Mutating a nanobody against Acinetobacter acylphosphatase

The target is an acylphosphatase from Acinetobacter, with the sequence: MQQGFYLTVMGKVQGVGYRRWFAKQAQAKGLTGYVKNLANGEVEAVIYGERCAVQEMLDQSLVGPSRAEVTYLHYRSYDQTDDQGFSIVR

The starting nanobody, numbered sequentially along its chain, is: QVQLQESGGGLVQAGGSLRLSCVASGRTASFDIMVWFRQAPGKERKFVAAINDAGTYYAESVKGRFTISRDNAKNTVHLQMNSLKPEDTAVYYCHSQSASTRRGYWGKGTQVTVSS

Here is the predicted structure of the unmutated complex.
């Protein structure tokens, strides 16, 4: 029932409210993990929780907030996280 | 280069059914994952259903009423929508990604309108 993904979000995804939007979505779905801007302009995240909620979050991440333009989302399975909630990492 | 086109939208009475199709074109296109989204006026584009090699996934609001399926020979994904409700009214979009191009692709959308 539990599932996790490590994901990297590409496109116009920094400076557009993406991390705040992402964290809000993940928290509303009861997911744990984090979201973080990368130096190369991408956003990385870990999401963990109930299988259906994790899959919905993964797919919803393709949309992002209105100012974002997601061009590609890379993801892979990630079986565990130590995170107790969902946070924005600096 | 992958291009996506939706069809099958229209006007239907509540309780009715529609079948949407999304055709991917492009000789190297493959369906690693295919996702349906919908967008009601003034609302965010929201996940509806997805299909990949691991299985099928549905938003809670459509489980038991909608069924996603694919025909790899025709590069086509279908969304069978049964027991339609007025709140299902939206433009429906399909989306897919290609790892080889590192690009995502959106269709232009097809309007679904459910009258009470």
């Amino acid at each position: 029932m539990q599932q996790g993904f490590y994901l990297t979000v590409m496109g116009k995804v920094q400076g557009v409210g993406y991390r705040r939007w992402f964290a809000k979505q993940a928290q509303a779905k009861g997911l744990t993990g984090y979201v973080k801007n990368l130096a190369n302009g991408e956003v990385e995240a870990v999401i963990y929780g109930e299988r259906c909620a994790v899959q919905e979050m993964l797919d919803q991440s393709l949309v992002g907030p209105s100012r974002a333009e997601v061009t590609y989302l890379h993801y892979r399975s990630y079986d565990q996280t130590d995170d107790q909630g969902f946070s924005i990492v600096r | 280069q992958v291009q996506l086109q939706e069809s099958g939208g229209g006007l239907v009475q509540a309780g009715g059914s529609l079948r949407l199709s999304c055709v991917a074109s492009g000789r190297t296109a493959s369906f690693d994952i295919m996702v349906w989204f919908r967008q009601a006026p003034g609302k965010e584009r929201k996940f509806v259903a997805a299909i990949n090699d691991a299985g099928t996934y549905y938003a809670e609001s459509v489980k038991g009423r909608f069924t996603i399926s694919r025909d790899n020979a025709k590069n086509t994904v279908h969304l069978q929508m049964n027991s339609l409700k007025p709140e299902d009214t939206a433009v429906y979009y399909c989306h897919s990604q290609s790892a080889s191009t590192r690009r995502g692709y959106w269709g232009k959308g097809t309007q679904v309108t459910v009258s009470s």

All structures and effects on binding described here are computed, and none has been tested experimentally.

1. A50H+S98E+R102Y, spanning CDR2 and CDR3, is predicted to impair binding severely. In the starting design, A50 and S98 only graze target D59 and Y72, respectively, while R102 rests against target M10. The variant cannot be placed reliably on the target. It enlarges two small side chains and makes CDR3 more negative, but these effects cannot be separated. The starting sequence remains the working design.

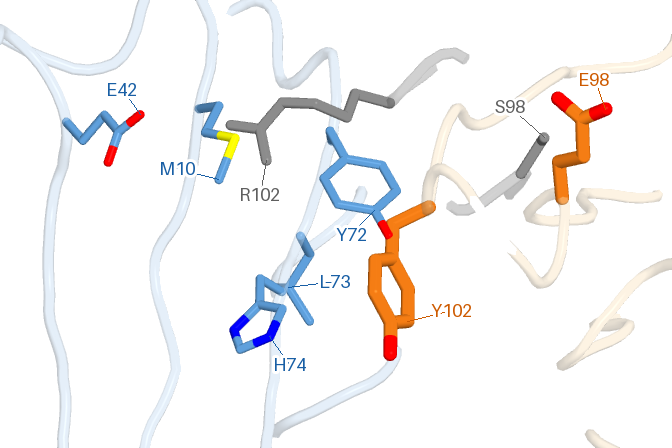
R102Y and S98E overlaid on the earlier pose near target M10, E42 and Y72, with old side chains gray, new ones orange and target residues blue. The close-ups each come from a single predicted structure, whose polar contacts are dashed; the text counts only contacts that most of the models share.

2. Q97V, in CDR3, is also predicted to impair binding greatly. Q97 lies against Y72 and L73 on a target strand and hydrogen-bonds to the L73 backbone. Valine is shorter and has no polar group to offer that backbone, which may be why the model finds no dependable binding mode.

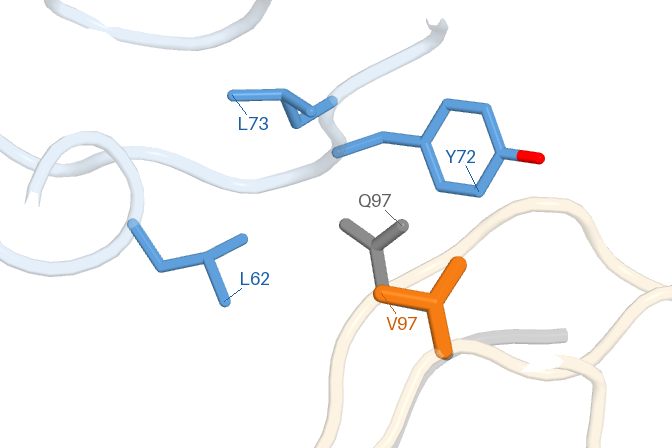
Q97V overlaid on the earlier pose, with target L62, Y72 and L73.

3. With R102S alone, predicted binding is badly impaired. The long arginine side chain reaches from CDR3 to target M10, whereas with serine the whole complex becomes uncertain. Length, charge or both could matter. Losing this arginine may have contributed to the first variant's result too.

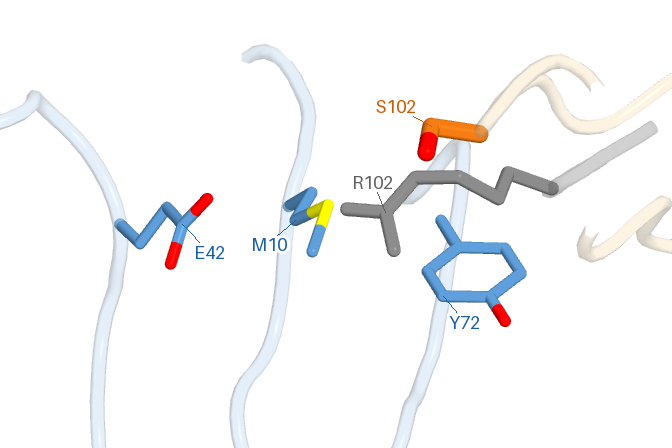
R102S beside target M10, E42 and Y72.

4. Y57Q, in CDR2, is predicted to impair binding sharply. The tyrosine ring sits against Q55 on a target helix, and the glutamine variant has no well-defined position on the target. A flexible amide seems a poor substitute for a broad, rigid ring here.

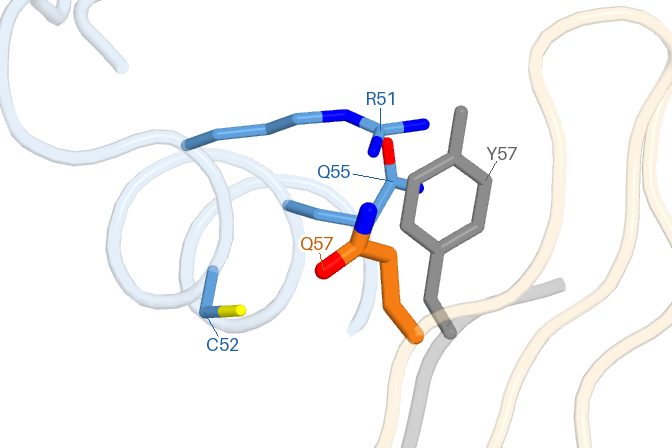
Y57Q with target R51, C52 and Q55.

5. Y57T likewise brings a large predicted impairment of binding. Threonine still touches target Q55, and binder W106 picks up target V63, but framework residues R45 and F47 lose their backbone hydrogen bonds to target Q60. The smaller side chain may let the nanobody settle differently against the helix, so keeping the local contact is not enough.

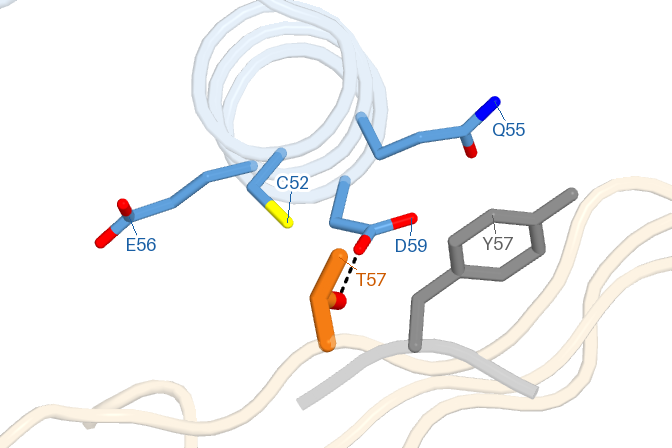
Y57T among target C52, Q55, E56 and D59.

6. Y57I+S98F+R103P is predicted to impair binding heavily. It removes the CDR2 ring from target Q55 and alters two CDR3 residues at the margin of the interface, S98 near target Y72 and R103 near target T71 and Y72. No reliable complex emerges. Losing the ring is a plausible cause, although proline could also distort CDR3.

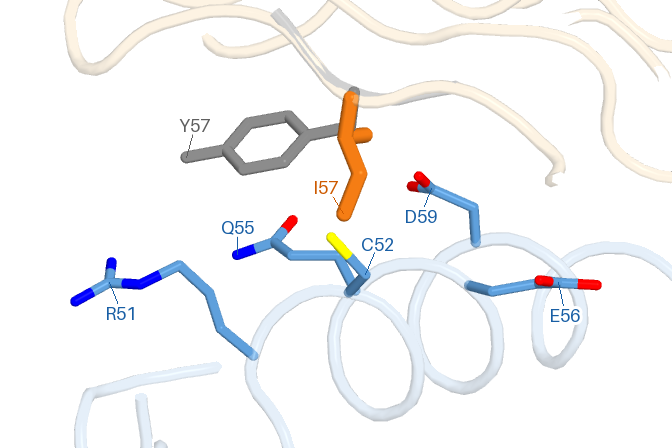
Y57I overlaid on the earlier pose, with target C52, Q55 and E56.

7. I33V+N52D+R103G, one mutation in each CDR, is predicted to impair binding severely. The original residues make only glancing contacts: I33 with target D59 and Y75, N52 with target Q55 and Y75, and R103 with the target strand. Those contacts do little to explain why the variant's placement becomes uncertain, though glycine could loosen CDR3.

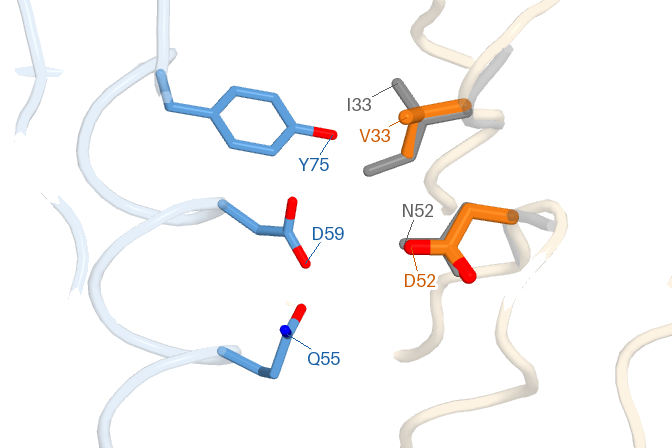
I33V and N52D overlaid on the earlier pose, near target Q55, D59 and Y75.

8. N52D+Y57F+A99R is predicted to improve binding. In CDR2, F57 keeps the ring against target Q55, suggesting that the tyrosine hydroxyl is dispensable, while D52 has no persistent partner. In CDR3, R99 brushes target Y72 just as alanine did. The contacts do not explain the gain, and no single mutation can be credited. All three enter the working design.

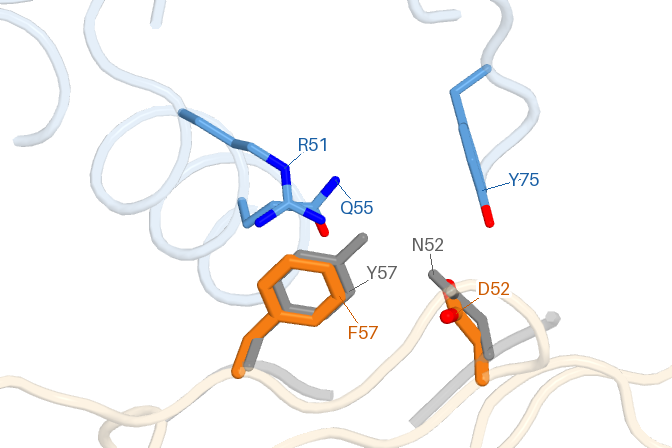
Y57F and N52D with target R51, Q55 and Y75.

9. For Q97Y, the prediction is a large impairment of binding. The CDR3 glutamine's fit against target Y72 and its hydrogen bond to the target L73 backbone give way to an unresolved binding mode. Since both a small hydrophobic residue and a large aromatic one fare badly, the position probably needs glutamine's particular reach and polar tip.

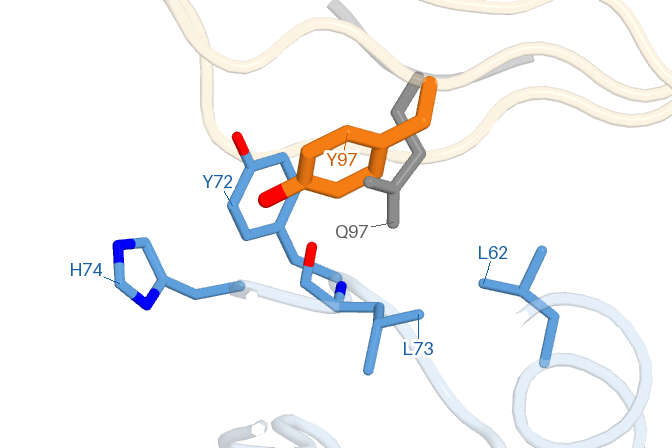
Q97Y overlaid on the earlier pose, among target L62, Y72, L73 and H74.

10. A29P, in CDR1, is predicted to improve binding and is carried forward. Neither alanine nor proline makes lasting contact with the target. Elsewhere, binder D52 gains a hydrogen bond to target Y75, and binder Q97 loses its packing against target L73 while still bonding to that residue's backbone. Proline restricts the main chain, so it may act indirectly by steadying CDR1 and its neighbors.

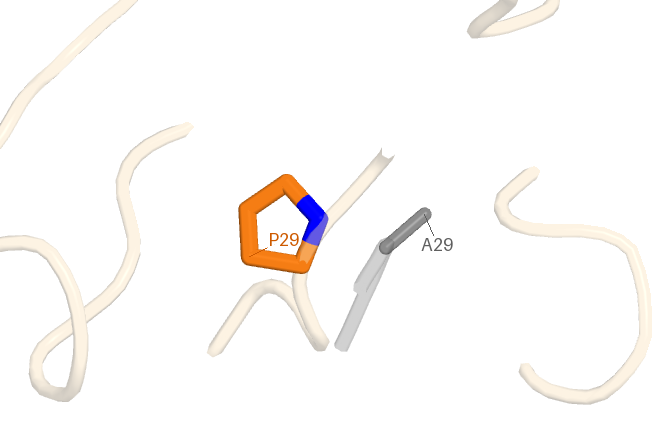
A29P, with no target residue close enough to be drawn.

11. I33Y, also in CDR1, is predicted to improve binding and joins the working design. Isoleucine by now rests against target Y75. Tyrosine keeps that contact, extends to target L62 and L73, and hydrogen-bonds to target D59, bridging helix and strand. Binder V35 and W106 also come against target L62, and W106 bonds to the target V70 backbone. A better fit to this largely hydrophobic patch may underlie the gain.

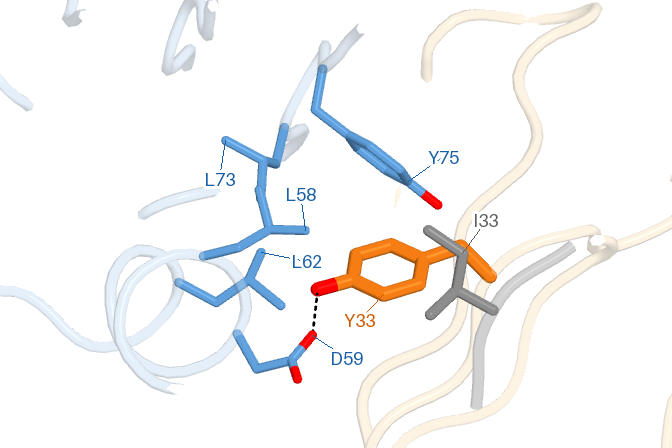
I33Y among target L58, D59, L62, L73 and Y75.

12. H95M+S98Y+R102L, all in CDR3, is predicted to impair binding greatly. Each new residue keeps its predecessor's partner: M95 meets target L62, Y98 grazes target Y72, and L102 lies against Y72, where R102 now sits. However, binder Y33 loses target L73, V35 loses target L62, and W106 loses its bond to the target V70 backbone. New hydrogen bonds from binder E44 to target Q60 and binder E60 to target E56 apparently cannot compensate.

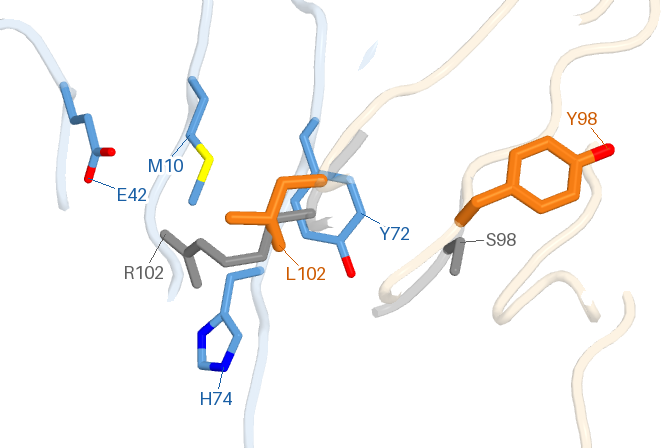
R102L and S98Y with target M10, E42, Y72 and H74.

13. Predicted binding is severely impaired by G104E. This CDR3 glycine forms a main-chain hydrogen bond with the backbone of target T71, and the glutamate variant cannot be positioned with any certainty. Such a close approach probably leaves little room for a side chain, or requires backbone angles that favor glycine.

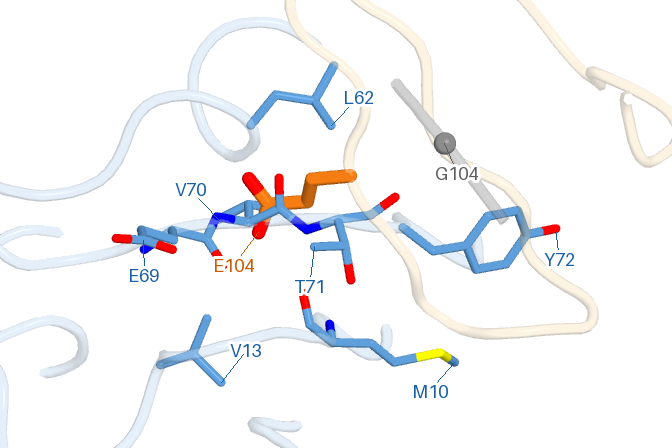
G104E overlaid on the earlier pose, near target E69, V70, T71 and Y72.

14. Y33L is predicted to leave binding essentially unchanged. Leucine holds the CDR1 contact with target Y75 but gives up target L62, L73 and the hydrogen bond to D59, and binder V35 loses L62 as well. The tyrosine's extra contacts therefore seem inessential, and they cannot fully explain its earlier advantage over isoleucine. Side-chain shape may matter, since leucine and tyrosine both lack isoleucine's β-branch. The working design keeps Y33.

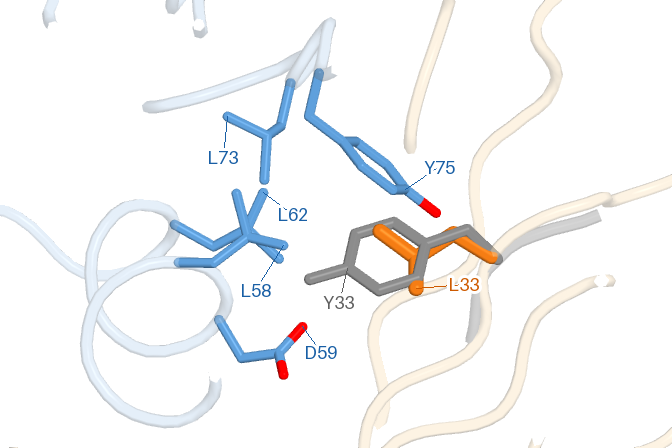
Y33L among target L58, D59, L62, L73 and Y75.

15. D52Y+H95M+Y105L is predicted to impair binding drastically. It replaces the CDR2 aspartate bonded to target Y75, along with the CDR3 histidine against target L62 and the CDR3 tyrosine that skims target T71. The model no longer settles on a credible complex. H95M has now appeared in two unfavorable variants, but never alone, so its role stays open.

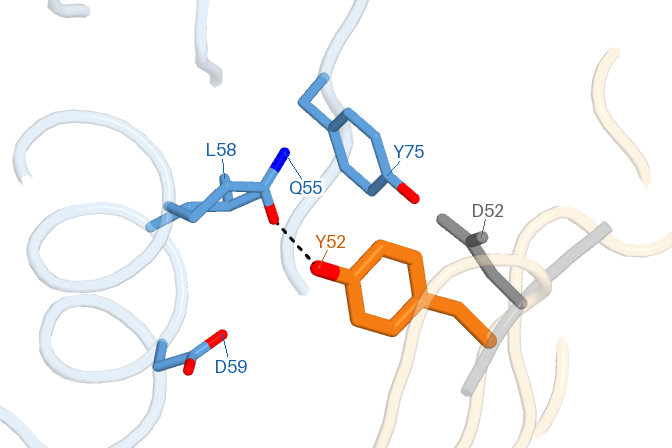
D52Y beside target Q55, L58, D59 and Y75.

16. Q97M+R102F+G104H, within CDR3, gives a large predicted impairment of binding. The original residues hold the target strand from T71 to L73, partly through hydrogen bonds to its backbone. The variant docks differently, with M97 against target Y6, F102 against target Y6, R76 and Y78, and H104 bonding to target Y6 and touching T8 and L38. These contacts apparently make a poor replacement for the original grip on the strand.

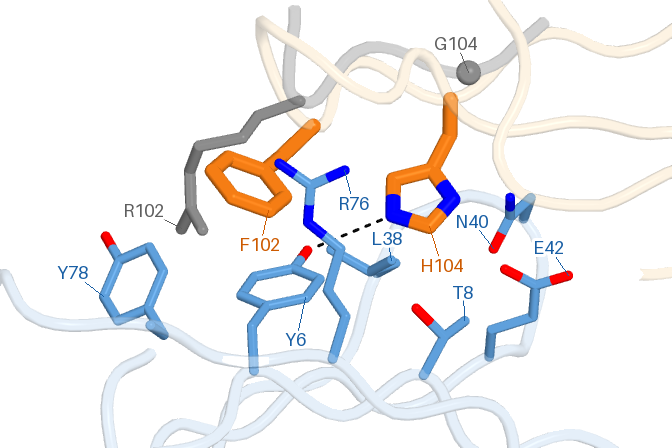
R102F and G104H, with the old binder overlaid on the new pose, near target Y6, T8, L38, R76 and Y78.

17. F57L, in CDR2, is predicted to impair binding. In the working design the phenylalanine covers target C52, Q55 and E56, whereas leucine reaches only Q55 and E56. Together with the earlier mutations here, this suggests that the helix surface favors a flat aromatic ring, and that hydrophobicity alone falls short.

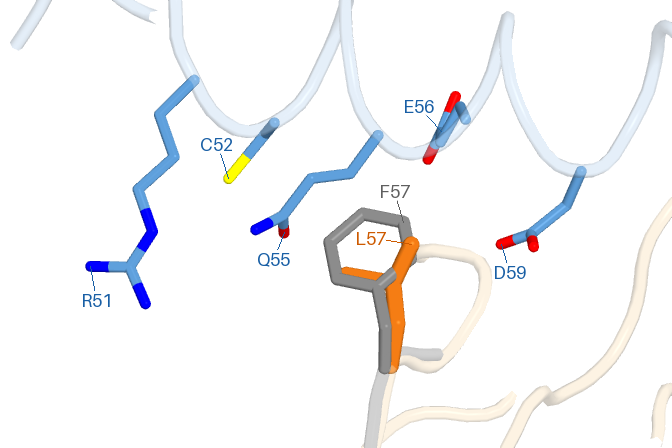
F57L with target C52, Q55 and E56.

18. M34S+D53G+T101I, spread over the three CDRs, makes no appreciable difference to predicted binding. None of these positions has a stable target contact before or after mutation, which fits the neutral result. The mutations are not carried forward.

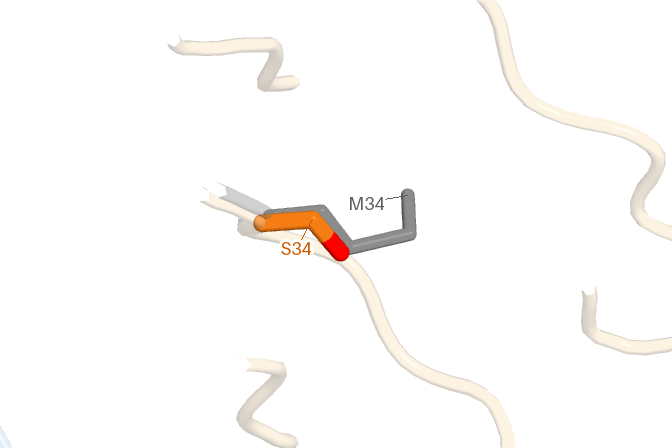
M34S, with no target residue near enough to be shown.

19. S98H, in CDR3, is predicted to leave binding much as it is. Histidine, like serine, only skirts target Y72. The position can evidently accept a larger residue, which hints that the companion mutations mattered more in the earlier variants involving S98. Serine stays.

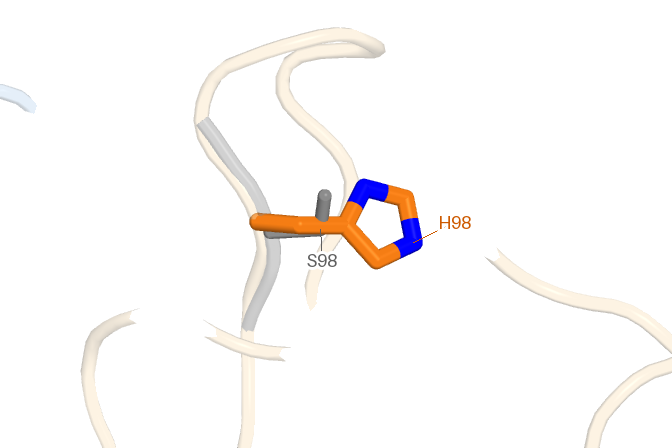
S98H, with no target residue within drawing range.

The best design overall is variant 11, which carries A29P+I33Y+N52D+Y57F+A99R and is predicted to bind far better than the starting nanobody, with a confidently modeled interface. Its sequence is: QVQLQESGGGLVQAGGSLRLSCVASGRTPSFDYMVWFRQAPGKERKFVAAIDDAGTFYAESVKGRFTISRDNAKNTVHLQMNSLKPEDTAVYYCHSQSRSTRRGYWGKGTQVTVSS

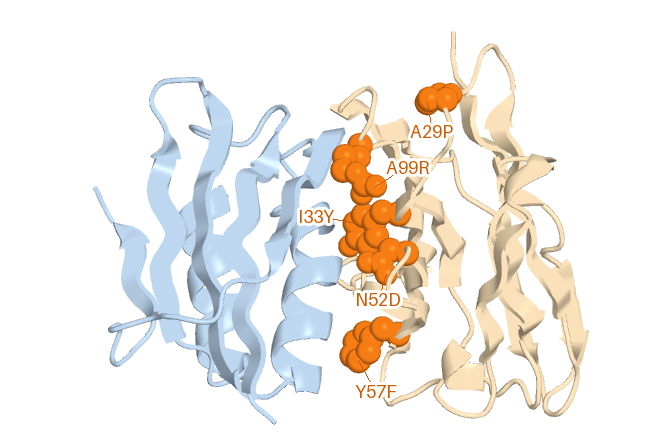
The whole final complex, with the target pale blue, the nanobody pale orange and side chains that differ from the start as orange spheres.

The predictions favor a binder that covers the target helix from C52 to V63 while gripping the adjacent strand from V70 to Y75. On the helix, they favor an aromatic ring at binder position 57, against target C52, Q55 and E56. Binder V35, F37, H95 and W106 surround target L62, R45 and F47 make backbone hydrogen bonds with target Q60, and E44 bonds to target W21 and Q25. None of these supporting residues was mutated alone, so their importance is inferred from the model. Between helix and strand, tyrosine or leucine serves at binder position 33, against target Y75.

Along the strand, the predictions favor keeping binder Q97 for its hydrogen bond to the target L73 backbone, G104 for its close approach to target T71, and the long, charged R102 beside target Y72. Proline at binder position 29 appears to help indirectly. Binder D52 bonds to target Y75, although its own contribution, like that of R99, was never isolated.

The changes to avoid, on these predictions, are removing the ring at binder position 57, substituting hydrophobic or aromatic residues for Q97, cutting back R102 and adding bulk at G104. Binder position 98 tolerates histidine, and positions 34, 53 and 101 tolerate the combination tried, but neither change brings a predicted gain.